# Shaping an antibody against a Moraxella MORN repeat protein

The target is a MORN repeat-containing protein from Moraxella bovoculi.

Target sequence: MLAGAVHAKELPERFNELIRTDEGCYLNNSFPKPKETASWTGGCVDGWADGFGVMRWHSDGVLTETYVGEYKKGRINGVGQYTW

Starting antibody Fv, with heavy (HC) and light (LC) chains each numbered sequentially: VH: EVQLQQSGPELVQPGASVKISCKTSGYTIIYLAIHWVKQSHGKSLEWIGGIKAGTGETSYKQSFKDKATLTVDKSSSTAYMELNSLTSEDSAVYYCATTNLYYWGQGTLVTVSA VL: DILLTQSPAILSVSPGERVSFSCRASQSIFIKLHWFQQRINGSPRLLIEYVSLQASGIPSRFSGSGSGTDFTLTINSVESEDIADYYCQQVSSDTSTFGSGTKLEIK

The two are predicted to dock like this:
Amino acid sequence: MLAGAVHAKELPERFNELIRTDEGCYLNNSFPKPKETASWTGGCVDGWADGFGVMRWHSDGVLTETYVGEYKKGRINGVGQYTW
Amino acid sequence: EVQLQQSGPELVQPGASVKISCKTSGYTIIYLAIHWVKQSHGKSLEWIGGIKAGTGETSYKQSFKDKATLTVDKSSSTAYMELNSLTSEDSAVYYCATTNLYYWGQGTLVTVSA
Amino acid sequence: DILLTQSPAILSVSPGERVSFSCRASQSIFIKLHWFQQRINGSPRLLIEYVSLQASGIPSRFSGSGSGTDFTLTINSVESEDIADYYCQQVSSDTSTFGSGTKLEIK
């Protein structure tokens, strides 16, 4: 489970494949994994994941990472928590 | 579907060590964290620690830092927990579980003879 | 550590009834609370993440609500297979903790 709360880190800007969440919002995918999908409970603004919510990533149907916090224009924004 | 298979029950003497294994199948372990959870008889669950299998990064509950050691052998897709200096208070069922405790092993009973 | 208090220790209901499990945190944990089921002789099973998000494969009769310090797991219509212990877990702090559990019995 969570080894401890972490702050959302500053991620390097990079060209990544866009990933479309199950709800239809887009986000930038920093570290692709096989057969990766994402679900997002927050909003969509202009097609991008935006606002506060829970982002869950699955690879081949297996949960690999969760982030609780804010997204802006499909990127992590501000302070949040990863759980692993 | 991910499955976690734990090693069998252990009966050990006080002062000994035990190493419990947790073999992952159905998905590659390198994208997972493996957590370990203690459940003493008739009691609640207690998180011991976790290891990110891809990097080897570990985190432990403070009370278990001197008790438990977590490792992973990526080539065999197996995570391990070693418990040292066993006392009767370490008698419990120990579970391994994947990232965010989504999939669980069947548990390993450790009994420390008094 | 953040203390999670579950009450009551035992709930006893008839099949088909609605039942609610209470979990109270010693400090605010926002929405960082999960629920688990453990049947006798079984491993724990994740039911609900982050208060209200059902885990994969969990029947729709399970739902969760709450925020801050007071949280509830609800089974809309209890079935015999729901006989189990239920635990809440907080993931707000560096060290996760679990509640003491509530046992569900079916009359």
């Amino acid at each position: 489970m969570l080894a401890g709360a972490v702050h959302a880190k500053e991620l390097p800007e990079r060209f990544n494949e866009l990933i479309r969440t199950d709800e239809g919002c887009y986000l930038n995918n920093s570290f692709p994994k096989p057969k990766e999908t994402a679900s997002w409970t927050g909003g969509c603004v202009d097609g991008w994941a935006d606002g506060f919510g829970v982002m869950r990533w699955h690879s081949d149907g297996v949960l690999t990472e969760t982030y609780v916090g804010e997204y802006k224009k499909g990127r992590i924004n501000g302070v949040g928590q990863y759980t692993w | 579907e991910v499955q976690l298979q734990q090693s069998g029950p252990e009966l050990v003497q006080p002062g000994a060590s035990v190493k419990i294994s947790c073999k992952t199948s159905g998905y590659t372990i390198i994208y997972l964290a493996i957590h370990w959870v203690k459940q003493s008889h008739g009691k609640s669950l207690e998180w011991i620690g976790g290891i990110k299998a891809g990097t080897g990064e570990t985190s432990y509950k403070q009370s278990f830092k001197d008790k438990a050691t977590l490792t992973v052998d990526k080539s065999s897709s197996t995570a391990y927990m070693e418990l040292n200096s066993l006392t009767s208070e370490d008698s419990a069922v120990y579970y391994c579980a994947t990232t965010n405790l989504y999939y669980w092993g069947q548990g390993t009973l450790v009994t420390v003879s008094a | 550590d953040i203390l999670l208090t579950q009450s009551p220790a035992i709930l006893s209901v008839s099949p088909g009834e609605r039942v609610s499990f209470s979990c109270r945190a010693s400090q605010s944990i926002f929405i960082k609370l999960h629920w688990f089921q453990q049947r006798i002789n079984g491993s724990p099973r994740l039911l609900i993440e982050y208060v209200s998000l059902q885990a994969s494969g969990i029947p729709s009769r399970f739902s969760g609500s709450g925020s801050g310090t007071d949280f509830t797991l609800t089974i809309n219509s209890v079935e015999s297979e729901d006989i189990a212990d239920y635990y809440c877990q907080q993931v707000s702090s560096d060290t996760s903790t679990f509640g003491s559990g509530t046992k569900l019995e079916i009359k």

Every structure and binding effect described here is inferred by computation, not observed in an experiment.

## The HC loops and the LC edge

What happens when HC T99S and HC Y102L are made together? In the starting design, our first template, HC Thr99 rests against target Thr64 and Trp84, and HC Tyr102 against target Leu63.

Result: The variant scores below the template and has no reliable docked position. Both swaps shrink a contacting side chain, so lost packing is plausible, but their effects cannot be separated.

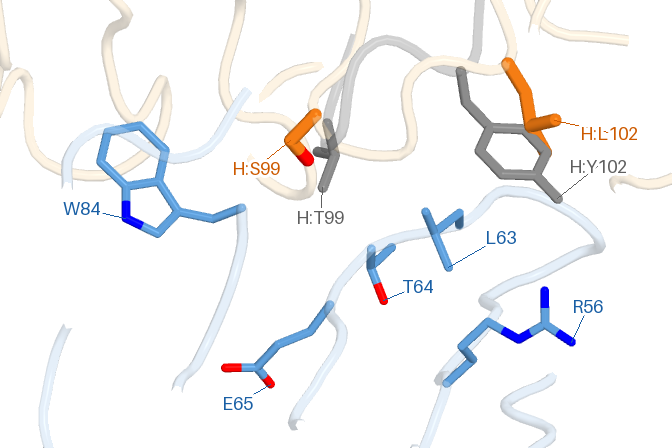
HC T99S and Y102L, overlaid on the template's pose near target Arg56, Leu63, Thr64 and Trp84, with old side chains gray, new ones orange and target residues blue. Each close-up shows one of several predicted models, with close polar atoms joined by dashes; only those that persist from model to model count as bonds in the text.

How does a variant with HC K52N, HC L101Y and LC L53D fare? HC Lys52 lies against target Trp84, HC Leu101 touches target Met1, and LC Leu53 meets target Thr41, Val54 and Arg56.

Result: The set is expected to hurt, and the model cannot place the antibody with confidence. Aspartate might seem a partner for Arg56, but it gives up leucine's nonpolar surface. Any of the swaps could be responsible.

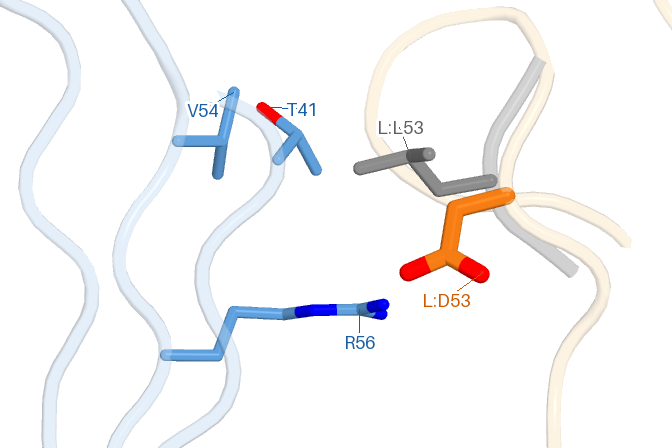
LC L53D, overlaid on the template's pose beside target Thr41, Val54 and Arg56.

## The LC loops and their neighbors

What does LC T95M do? LC Thr95, in CDR-L3, has no lasting contact with the target.

Result: The prediction is about level, and the template stays. Methionine finds no steady partner either, which probably explains the indifference.

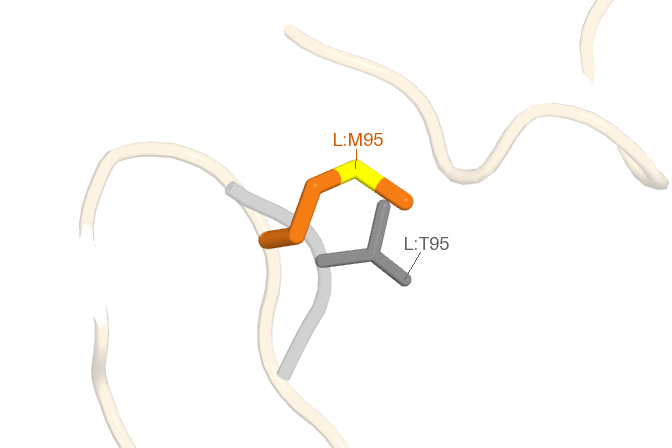
LC T95M, with no target residue near enough to draw.

What follows from pairing LC E49R with LC Y50R? The framework residue LC Glu49 forms a salt bridge with target Arg56. LC Tyr50 covers target Val54, Thr66 and Val68 and hydrogen-bonds to Thr83.

Result: The pair is expected to reduce affinity, and no dependable pose emerges. Likely reasons are a positive charge facing Arg56 and the loss of a ring from a largely nonpolar patch, though neither is tested alone.

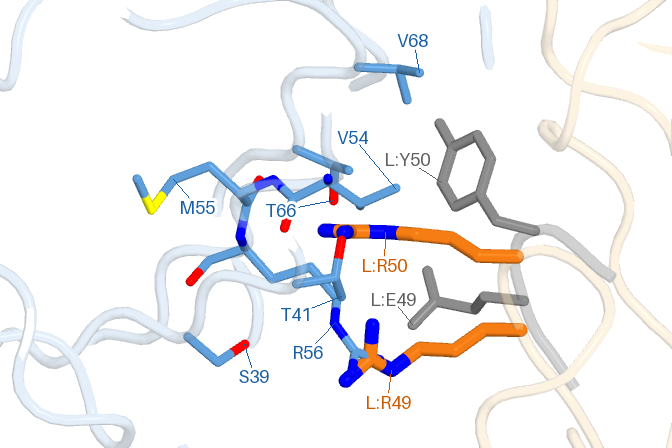
LC E49R and Y50R, overlaid on the template's pose near target Val54, Arg56, Thr66 and Val68.

## Contacts along the target's strands

Where do HC Y102E, LC K32F and LC Q54Y take the design? HC Tyr102 leans on target Leu63, LC Lys32 touches and hydrogen-bonds to target Gln81, and LC Gln54 only grazes target Arg56.

Result: This variant comes out ahead in the prediction and becomes the template. HC Glu102 keeps the Leu63 contact and hydrogen-bonds to that residue's backbone, while HC Thr99 now reaches Leu63 too. LC Phe32 gives up its hydrogen bond but lies against both Val68 and Gln81. LC Tyr54 makes a backbone hydrogen bond to Arg56. Any of these could contribute, so the credit belongs to the group.

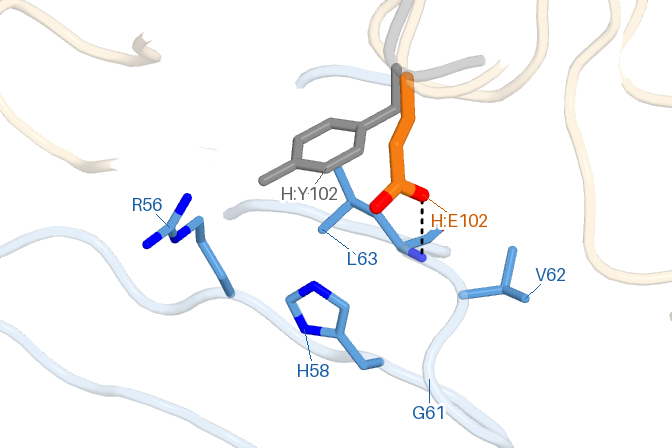
HC Y102E beside target Arg56, His58, Val62 and Leu63.

## Position 31 on each chain

What is the effect of HC Y31F? HC Tyr31, in CDR-H1, sits against Lys33 and Pro34 in a target loop.

Result: The variant scores about the same as the template, which is retained. Phenylalanine keeps the same contacts, suggesting that the hydroxyl adds little.

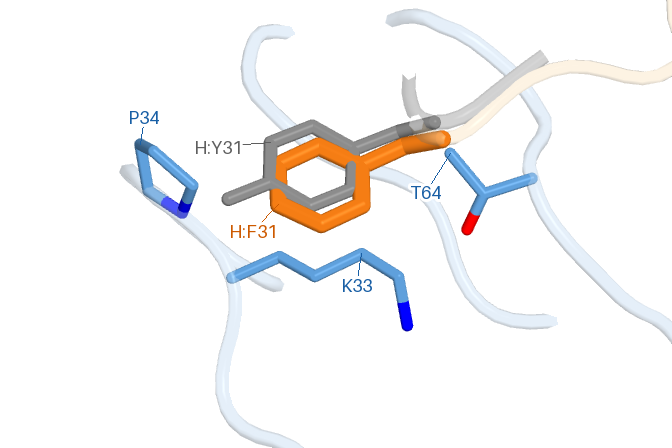
HC Y31F with target Lys33, Pro34 and Thr64.

And HC Y31S, which puts a small polar side chain where the ring meets target Lys33 and Pro34?

Result: The swap is expected to hurt. Serine merely brushes target Lys33 and Thr64 and loses Pro34. Rings fit well against proline and the hydrocarbon stretch of lysine, and serine is probably too short to substitute.

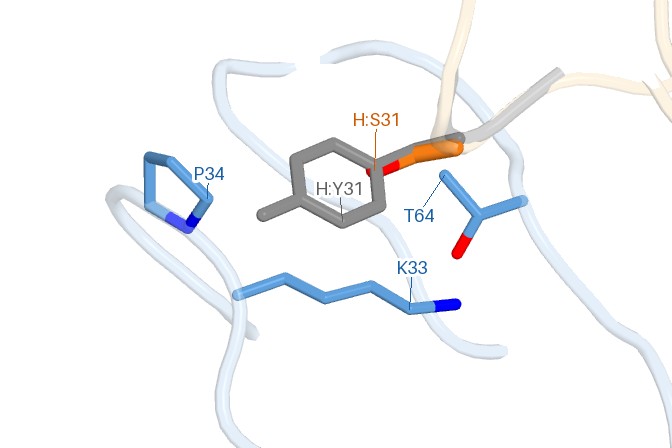
HC Y31S with target Lys33, Pro34 and Thr64.

What about LC I31V together with LC S93I? LC Ile31 makes only glancing contact with target Phe52, Val54 and Val68, as LC Ser93 does with target Ala3.

Result: Predicted affinity is essentially unchanged, and neither swap is kept. LC Val31 skims Val68 and LC Ile93 skims Gln81, so marginal contacts seem simply to replace marginal ones.

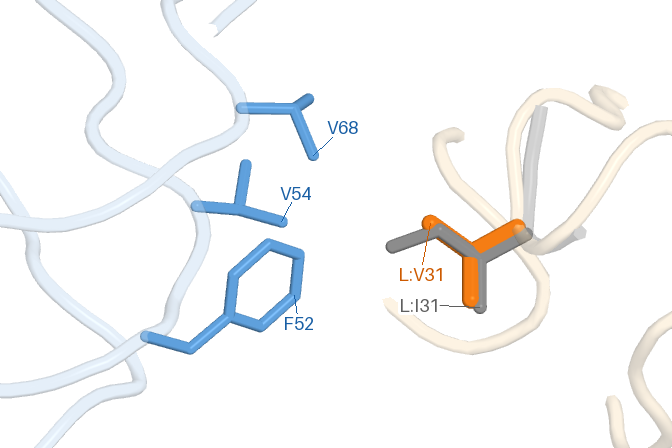
LC I31V near target Phe52, Val54 and Val68.

## CDR-L2, CDR-H2 and CDR-L1

How does the interface respond to LC Y50P? LC Tyr50 spreads over target Val54, Thr66, Val68 and Thr83, with a hydrogen bond to the last.

Result: The variant scores far below the template. Proline holds no steady target contact, and LC Tyr54 loses its backbone hydrogen bond to target Arg56, although LC Glu49 now packs against that arginine. Removing the broad ring probably uncovers the patch, and proline's constrained backbone may also disturb the loop.

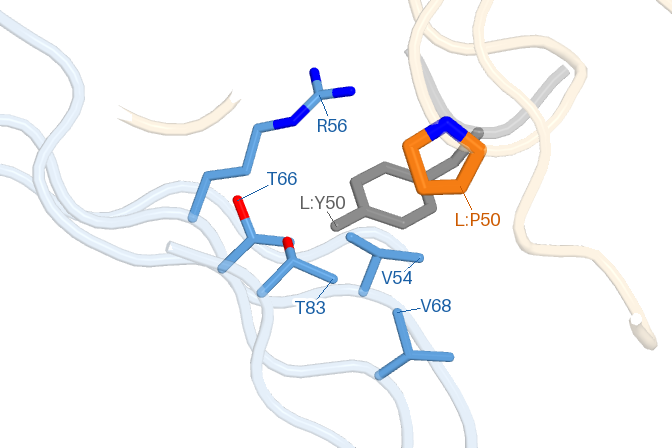
LC Y50P with target Val54, Arg56, Thr66, Val68 and Thr83.

What comes of HC G54Y? HC Gly54, in CDR-H2, has no side chain and no regular partner on the target.

Result: The swap is expected to enhance affinity and enters the template. Yet the tyrosine has no steady target contact in this variant, so the contacts leave the gain unexplained.

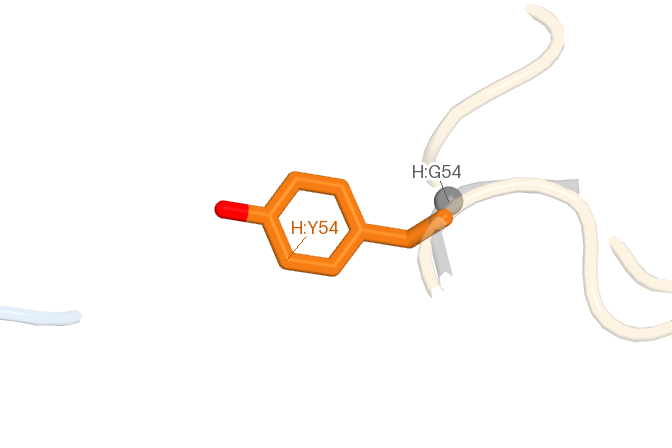
HC G54Y, with no target residue within drawing range.

How does LC F30I compare? LC Phe30, in CDR-L1, rests on target Phe52.

Result: It comes out behind in the prediction. Isoleucine keeps no lasting hold on the target. Hydrophobicity alone appears insufficient here, and meeting Phe52 probably takes the reach and flat face of a ring.

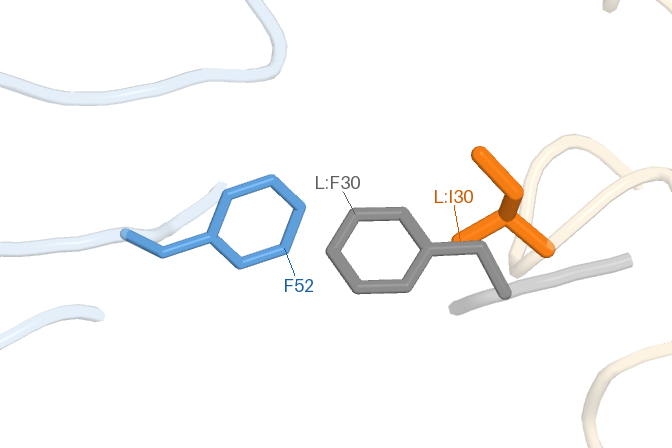
LC F30I beside target Phe52.

What does LC Y50F change? It removes the hydroxyl that bonds LC Tyr50 to target Thr83, from the ring lying over target Val54, Thr66 and Val68.

Result: The swap is expected to help, and this variant is the new template. Phenylalanine packs against Val54, Thr66, Val68 and Thr83 without the hydrogen bond. Valines and threonine methyl groups offer a fairly greasy surface, where a hydroxyl may cost more to strip of water than its bond repays. Together with the proline variant, this points to the ring as the useful part.

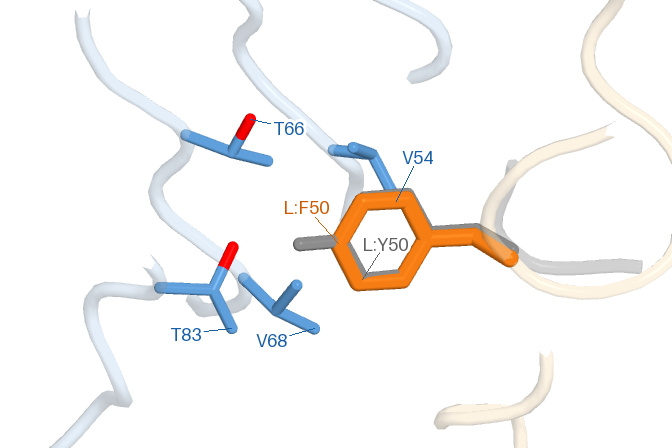
LC Y50F with target Val54, Thr66, Val68 and Thr83.

## CDR-H1 and the CDR3 loops

What happens with HC Y31R, which places a long, charged side chain where tyrosine contacts target Lys33 and Pro34?

Result: The variant falls far behind in the prediction. Arginine leaves that loop and hydrogen-bonds to target Ser59, while HC Tyr27 gains a bond to the same serine's backbone. These bonds apparently cannot replace the ring's packing, and repulsion from Lys33 may add to the cost.

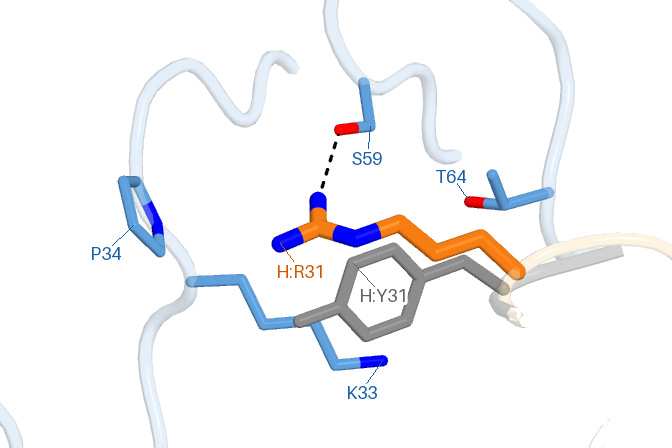
HC Y31R with target Lys33, Pro34, Ser59 and Thr64.

How do HC H35T, T99Y and N100V play out together? HC His35 touches target Trp84 and hydrogen-bonds to its backbone. HC Thr99 contacts target Leu63, Thr64 and Trp84. HC Asn100 lies against target Leu63 and Thr83 and hydrogen-bonds to Thr66, Thr83 and the Trp84 backbone.

Result: The combination is expected to reduce affinity sharply, with no trustworthy pose. Valine cannot make asparagine's side-chain hydrogen bonds, threonine may fall short of histidine's reach, and tyrosine may crowd the site. The share of each is unknown.

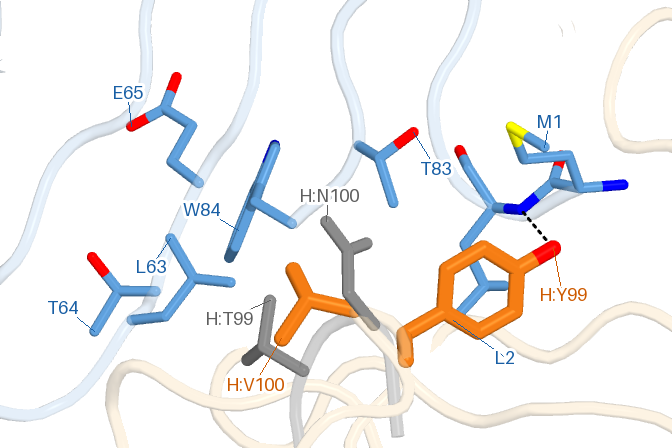
HC T99Y and N100V, overlaid on the template's pose near target Leu63, Thr64, Thr83 and Trp84.

What do HC I30T and LC T95S bring? Neither HC Ile30 nor LC Thr95 touches the target consistently.

Result: The variant scores above the template and replaces it. The new residues also lack steady contacts, but HC Tyr31 and HC Tyr54 now both press against target Phe31. A small rearrangement of the HC loops could explain this, though neither swap can be credited alone.

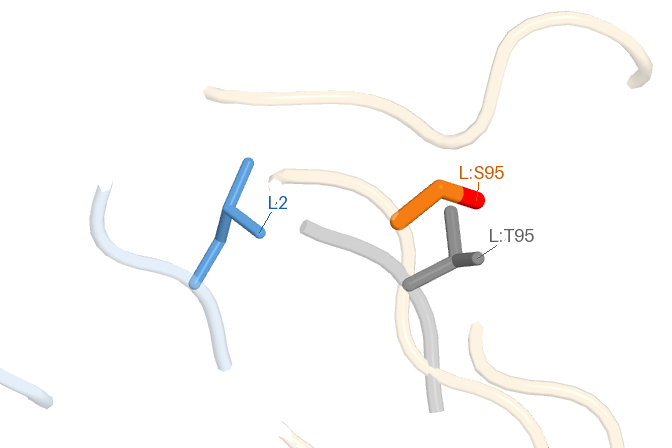
LC T95S near target Leu2.

## The whole interface

That last variant is the best overall. It carries HC I30T, G54Y and Y102E with LC K32F, Y50F, Q54Y and T95S. It scores far above the starting design, and its interface is predicted with confidence.

Final sequence: VH: EVQLQQSGPELVQPGASVKISCKTSGYTITYLAIHWVKQSHGKSLEWIGGIKAYTGETSYKQSFKDKATLTVDKSSSTAYMELNSLTSEDSAVYYCATTNLEYWGQGTLVTVSA VL: DILLTQSPAILSVSPGERVSFSCRASQSIFIFLHWFQQRINGSPRLLIEFVSLYASGIPSRFSGSGSGTDFTLTINSVESEDIADYYCQQVSSDSSTFGSGTKLEIK

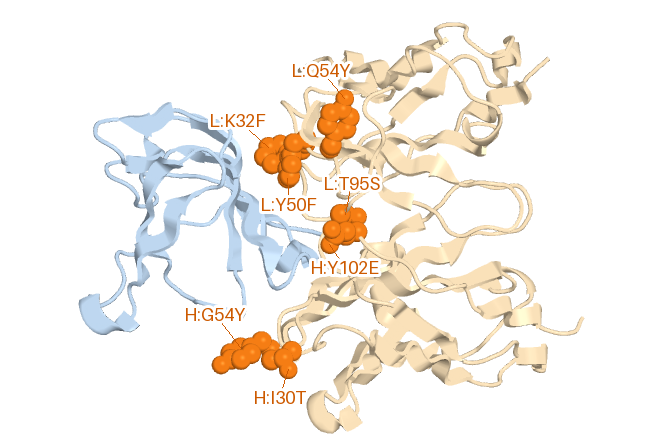
The final complex, with the target pale blue, the binder pale orange and side chains that differ from the start as orange spheres.

What does this target want from a binder? The predictions favor aromatic rings on its exposed nonpolar surfaces. Phenylalanine suits LC 50, over target Val54, Thr66, Val68 and Thr83, and LC 30, against target Phe52. Either tyrosine or phenylalanine serves at HC 31, beside target Lys33 and Pro34. HC Tyr54 is also favored and ultimately meets target Phe31, while LC Phe32, LC Tyr54 and HC Glu102 are supported only as a group.

The modelled interface also retains well-placed polar partners: HC His35 and Asn100 at the target Trp84 backbone, with compact HC Thr99 alongside, and LC Glu49 at target Arg56, with nonpolar LC Leu53 nearby. Their support is less direct, since they are changed only in combinations, all of which score lower.

The predictions argue against serine or arginine at HC 31, proline at LC 50, isoleucine at LC 30, and paired arginines at LC 49 and 50. On this surface, keeping a ring in contact tends to count for more than keeping or adding a hydrogen bond at the same position.